Editing a Minibinder Against a Thermanaerovibrio Anti-Sigma Factor Antagonist

A leucine on a helix of the target, the anti-sigma factor antagonist from Thermanaerovibrio, lay at the heart of the site covered by an 83-residue minibinder. All structures and outcomes here were computed by prediction rather than measured, and real binding may differ.

Target sequence: MGYNITTEGQKATVAVRGHLYVEDVADMKARIFDEIANGVVNFQFDLTDLNYIDSAGLGLLISIQKRVIPLGGRVTVTGAQGLVLEIFELTRLDRVFFPR

Starting binder: MEDFFEFDEEILKDIEELAEELSDKKKYVSEELQEKFKSVGDRIVEFMENEDIDYEDSGFESAIDEFMKAVIKYLALKRKNNQ

Structure prediction before any mutation:
């Protein structure tokens, strides 16, 4: 698993590669929550190169959304494909996170 | 302002039923079962969107974990049946 966070103003883009499992979530959550403390409220997760996500990964997205919505922000997901796309569609989390 | 919510017991029951349906030897991957998953997902999303609830204290995280296990099992069966 690899990821990169690029911040510009109040928006961050998080590109995630490989898989996003429970062992990956704690470090990423800490770094993202630091960005929120520094004023970032909009997070775009680019999942184009992500092959798999589990409940901890989805829980991370939910936790970030819960934190930033009261601040006027949101979490969006782009690039989901293959099994990852099917997971978002079947859970209906595409309704929450996919852009229009 | 007091917003007091128990996690929806009907959602928890429906998640358990999905898991049981996947374990039933007579069940198949079907459009009907897929729609049941999406229906549960829609209700979970509506619960999430309706809240100033602390999900860690409400059992929500455990419910999502169980739902995801059923989702993953369904998708694995769907791929197996397409072979």
């Amino acid at each position: 698993m690899g990821y990169n966070i690029t911040t510009e103003g109040q928006k961050a883009t998080v590109a995630v590669r490989g898989h996003l499992y429970v062992e990956d979530v704690a470090d990423m959550k800490a770094r993202i929550f630091d960005e929120i403390a520094n004023g970032v409220v909009n997070f775009q997760f680019d999942l184009t190169d992500l092959n798999y996500i589990d409940s901890a990964g989805l829980g991370l997205l939910i936790s970030i959304q819960k934190r930033v919505i009261p601040l006027g922000g949101r979490v969006t997901v782009t690039g989901a494909q293959g099994l990852v796309l099917e997971i978002f569609e079947l859970t209906r989390l595409d309704r929450v996170f996919f852009p229009r | 302002m007091e917003d007091f919510f128990e996690f929806d017991e009907e959602i928890l029951k429906d998640i358990e039923e999905l898991a049981e349906e996947l374990s039933d030897k007579k069940k198949y991957v079907s459009e009907e079962l897929q729609e049941k998953f999406k229906s549960v997902g829609d209700r979970i999303v509506e619960f999430m969107e309706n809240e100033d609830i602390d999900y860690e204290d409400s059992g929500f995280e455990s419910a999502i974990d169980e739902f995801m296990k059923a989702v993953i099992k369904y998708l694995a069966l769907k791929r197996k049946n397409n072979q």

That leucine, target L90, was surrounded by F37 and K38 from binder helix 2 and V71, Y74 and L75 from helix 3. Binder M68 lay against target D54, S55, L58 and I87. Salt bridges accompanied this packing, joining binder D42 to target R92 and R95, and binder K78 and R79 to target E86. This design was the first running best.

The first variant, K38L in helix 2, ranked about level with the start and was set aside. Leucine lay against target L90 and R92 just as lysine had, which suggested that the positive charge mattered little here.

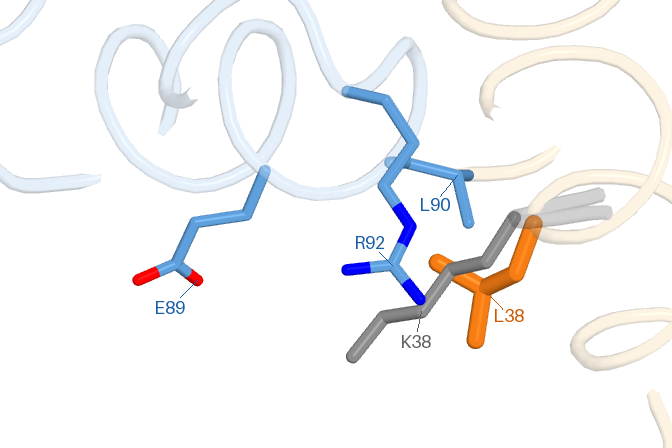
Binder edit K38L beside target E89, L90 and R92, with the old side chain gray, the new one orange and the target residues blue. Dashes in these pictures mark polar contacts in a single prediction; the text counts only contacts that most of the models share.

D65A and L75M, both in helix 3, together ranked lower. Alanine could not keep the aspartate's hydrogen bond to target S55. Methionine still met target L83, E86 and I87 but not L90, and binder R79 lost its salt bridge to E86. Any of these losses could have contributed.

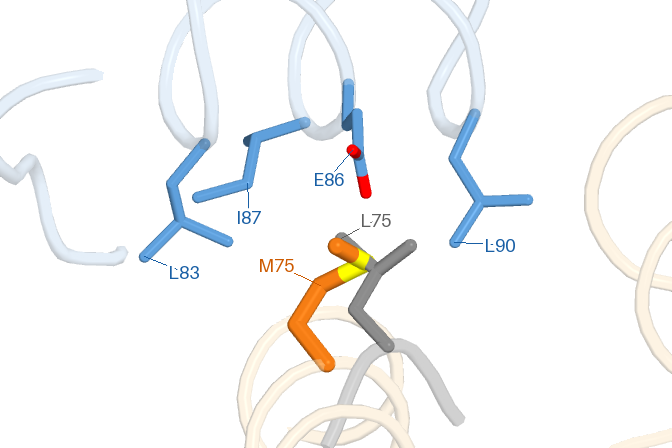
Binder edit L75M with target L83, E86, I87 and L90.

G41L, in helix 2, was predicted to be severely damaging. Glycine had only grazed target T91 and R92, and with leucine the binder could no longer be placed reliably. The helix probably passed too close to the target to admit a large side chain.

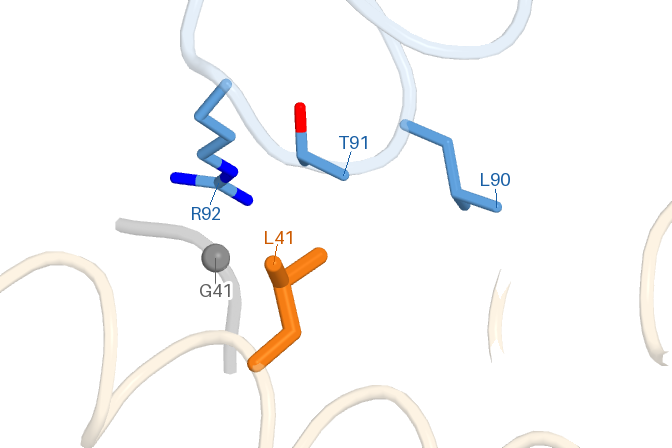
Binder edit G41L with target L90, T91 and R92.

The loop edit Y55W left the ranking essentially unchanged. Tryptophan kept the tyrosine's contact with target K66 and also reached I62, while binder M48 gained packing against target V96 and binder D65 against target S55. The broader contact brought no predicted advantage, so tyrosine stayed.

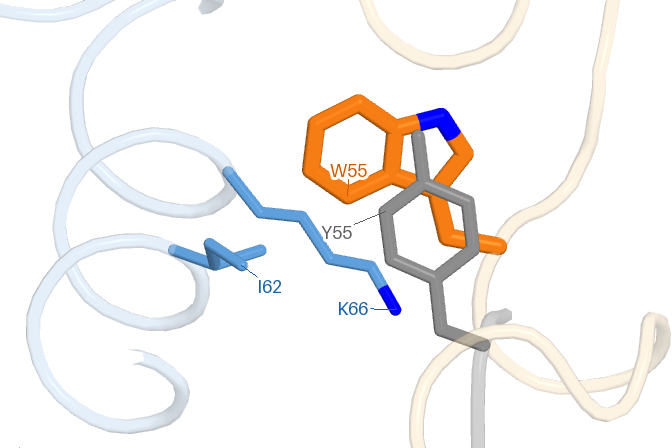
Binder edit Y55W with target I62 and K66.

With V71A in helix 3, the design outperformed the start in silico and became the running best. Valine had touched target L90 and T91, whereas alanine touched only L90, and binder K69 now rested against target S55. The smaller side chain may have let the helix settle more comfortably on the target.

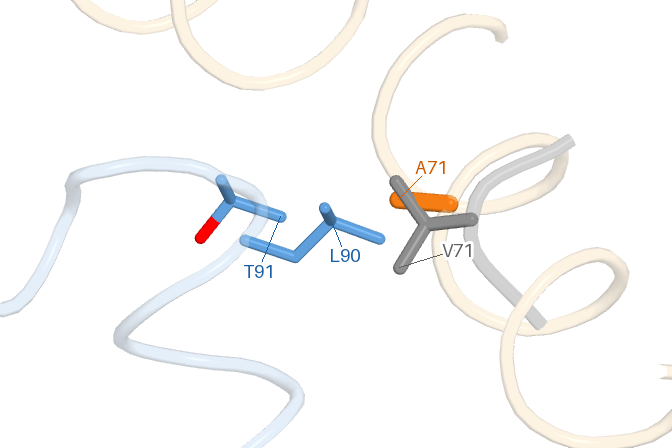
Binder edit V71A with target L90 and T91.

Pairing E49Q in helix 2 with I53L in the following loop was predicted to be tolerated, without gain, and neither was kept. Before and after, position 49 merely brushed target R95 and position 53 target K66. Both seemed too peripheral for such conservative edits to matter.

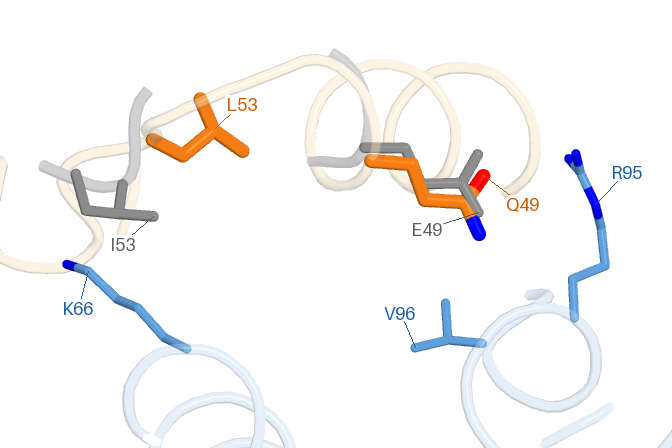
Binder edits E49Q and I53L with target K66, R95 and V96.

When D42Y was made in helix 2, the modelled interaction got weaker. Aspartate had formed salt bridges with target R92 and R95, but tyrosine made only glancing contact with R92, and binder K69 left target S55. A neutral ring was probably a poor substitute for a compact negative charge beside the arginines.

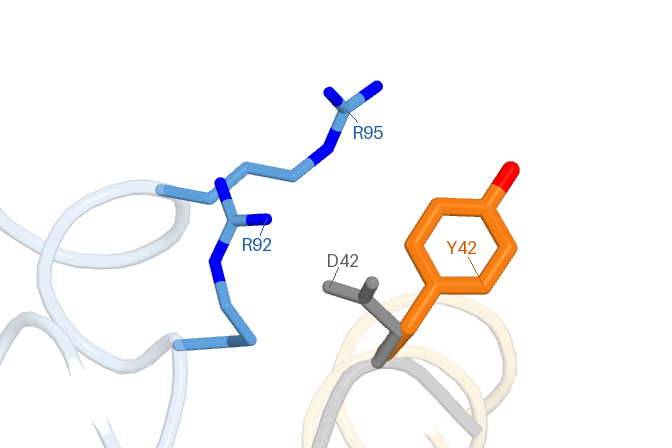
Binder edit D42Y with target R92 and R95.

K38L in helix 2 combined with M68L in helix 3 ranked higher, and both edits entered the running best. Binder L38 kept target L90 but gave up R92. Binder M68 had by then been lying against target S55, L58 and I62, and leucine exchanged I62 for T91. A branched, less flexible side chain may have fitted this largely nonpolar patch better. The earlier neutral result for K38L pointed toward M68L, but that test preceded V71A, and M68L was never tried alone.

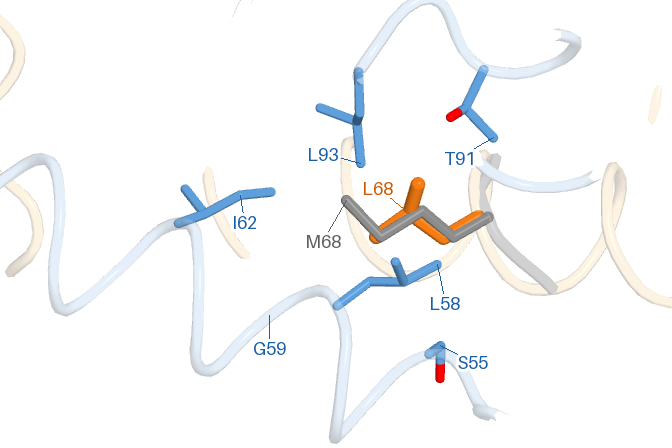
Binder edit M68L with target S55, L58, G59, I62, T91 and L93.

E49L, in helix 2, made no appreciable difference to the ranking and was dropped. Glutamate had skimmed target R95, while leucine found no lasting partner. As with glutamine earlier, removing this charge appeared to cost little.

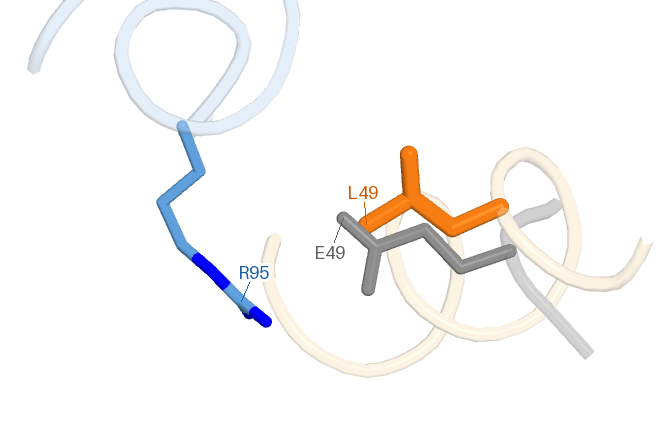
Binder edit E49L with target R95.

A variant carrying K73S and A76L in helix 3 ranked alongside the running best without replacing it. Neither lysine nor serine at 73 engaged the target, and leucine at 76 only just reached target Y52 and L83, which alanine had not. Binder I72 gained contact with Y52 as binder L75 lost L83, perhaps an even trade.

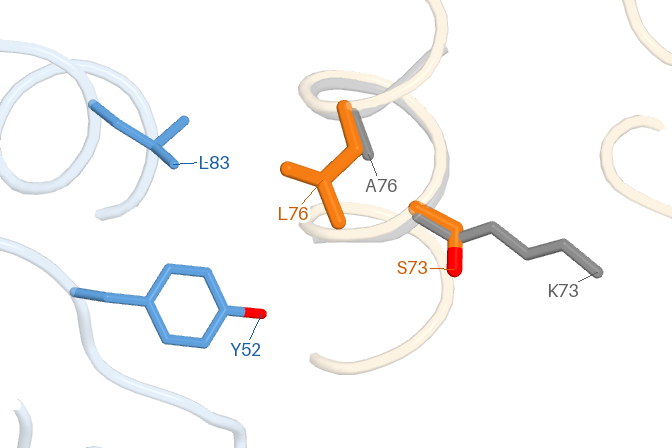
Binder edits A76L and K73S with target Y52 and L83.

The modelled interaction held steady with F60W in helix 3, and phenylalanine was retained. Neither ring made persistent contact with the target, so the added bulk presumably had nothing to offer the interface.

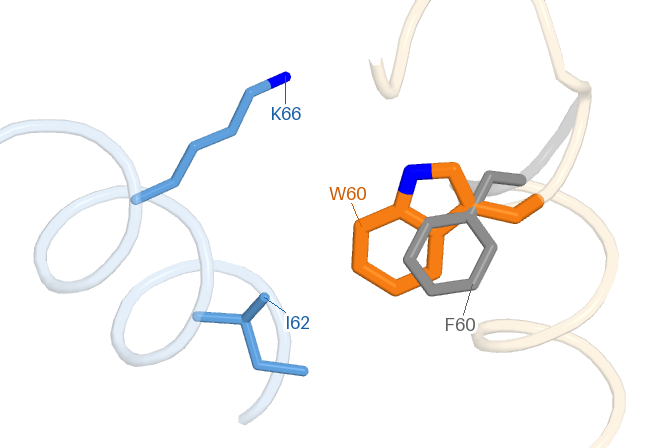
Binder edit F60W with target I62 and K66.

Q34L, in helix 2, underperformed the running best in silico. Glutamine and leucine each made only marginal contact with target L90, so the contacts did not explain the decline.

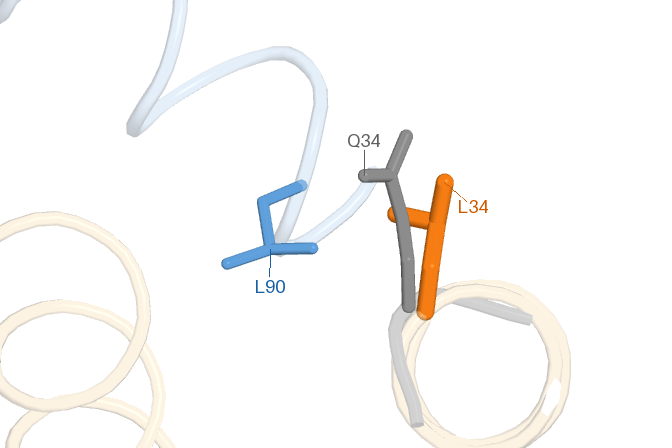
Binder edit Q34L with target L90.

The loop edit Y55W, now made alongside L38, L68 and A71, again ranked about the same and was not adopted. Tryptophan once more added target I62 to the contact with K66. In both backgrounds, tyrosine seemed sufficient.

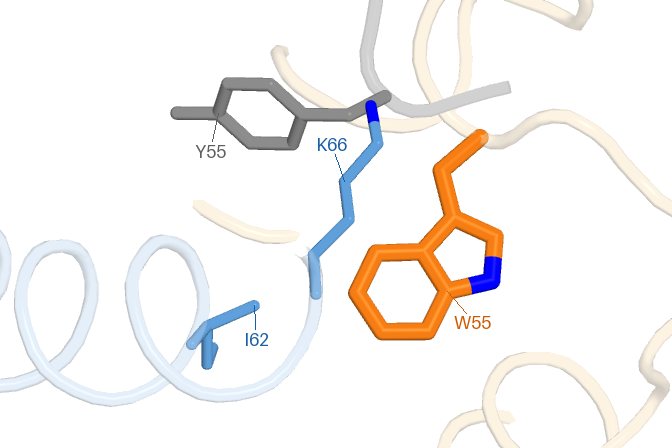
Binder edit Y55W with target I62 and K66, the old binder superimposed on the new pose.

F37I in helix 2 together with K78H in helix 3 ranked worse. Isoleucine touched target L90 as phenylalanine had. Binder K78 no longer held its original salt bridge in the running best, and histidine also lacked a stable target partner. Isoleucine's shape or lower helix preference might have mattered, but the contacts showed no cause and the edits were not separated.

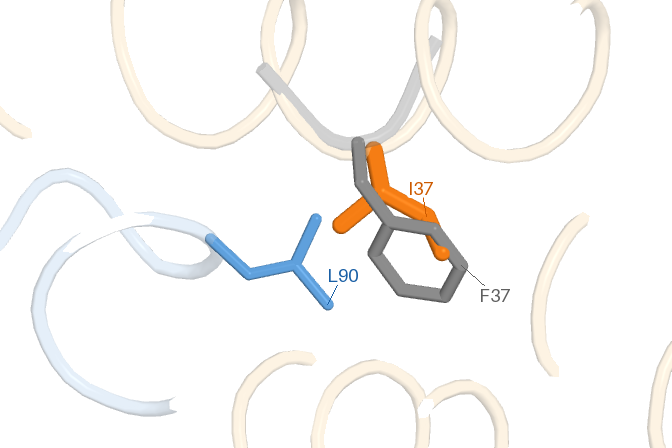
Binder edit F37I with target L90.

Combining D42P and M48W in helix 2 gave a variant that ranked far lower. Aspartate had paired with target R92 and R95, and methionine had rested on target I62, but no dependable arrangement emerged for their replacements. Proline removed the charge and could have distorted the helix, while tryptophan could have crowded the interface. Either or both might have been responsible.

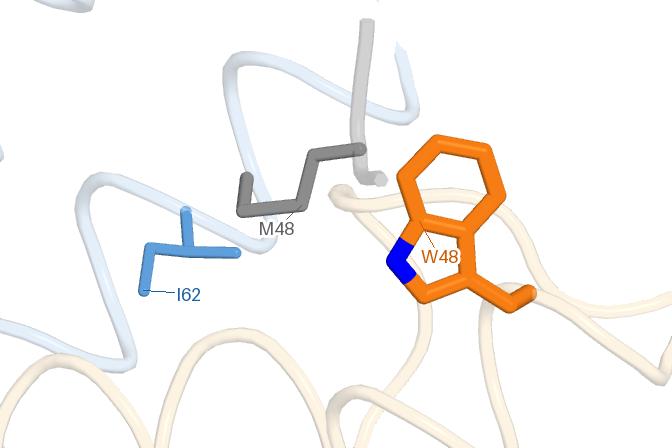
Binder edit M48W with target I62, the variant superimposed on the earlier design's pose.

D42Y in helix 2, repeated on the design containing L38 and L68, was predicted to be damaging. The salt bridges to target R92 and R95 gave way to faint contacts, and binder A71 lost its hold on target L90. A decline in both backgrounds supported the inference that the arginines favored an acidic partner here.

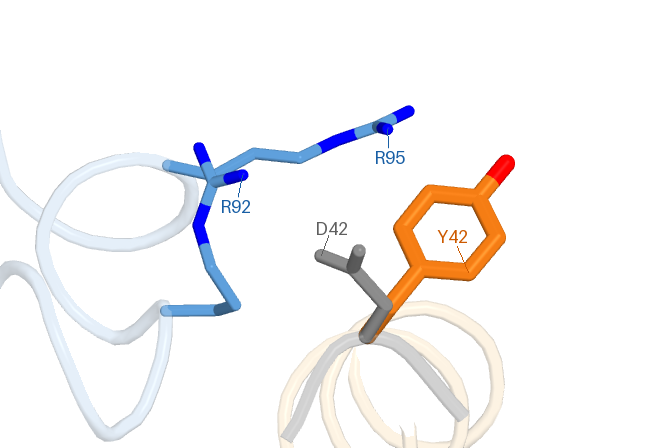
Binder edit D42Y with target R92 and R95.

The best design overall carried K38L, M68L and V71A. It ranked far higher than the start, and its interface was predicted with confidence.

Final binder: MEDFFEFDEEILKDIEELAEELSDKKKYVSEELQEKFLSVGDRIVEFMENEDIDYEDSGFESAIDEFLKAAIKYLALKRKNNQ

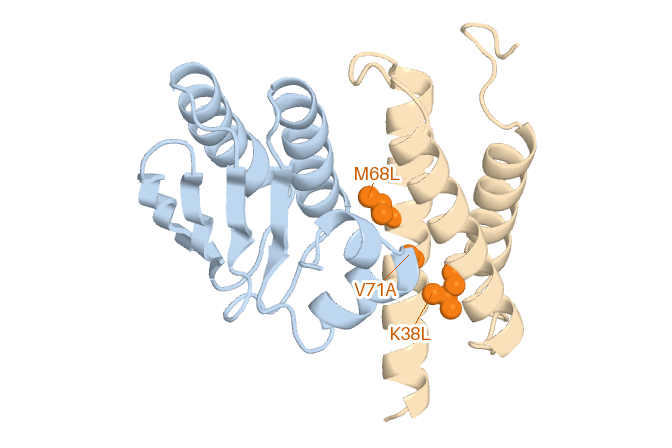
The whole final complex, with the target pale blue, the binder pale orange and the side chains changed by K38L, M68L and V71A as orange spheres.

The predictions favored a closely fitted nonpolar face with matching charges beside it. Binder F37, L38, A71, Y74 and L75 enclosed target L90, binder F67 and L68 met target T91, and binder I72 and L75 covered target I87. Leucine at 68, also against target S55 and L58, was favored in company with L38. Small residues suited positions 41 and 71, where glycine outranked leucine and alanine outranked valine, respectively. Aspartate at 42, facing target R92 and R95, was the best-supported polar feature. Binder D65 and R79 kept polar links to target S55 and E86, and binder V45, M48 and Y55 extended the packing to target V96, I62 and K66, although their individual importance was not established.

The predictions argued against bulk at 41, loss of the acid at 42 and leucine at 34, and against the pairs D65A with L75M, F37I with K78H, and D42P with M48W. They gave no reward for larger or more hydrophobic side chains at the outlying positions 49, 55, 60 and 76, favoring instead a good fit around target L90 and T91 with the neighboring arginines paired.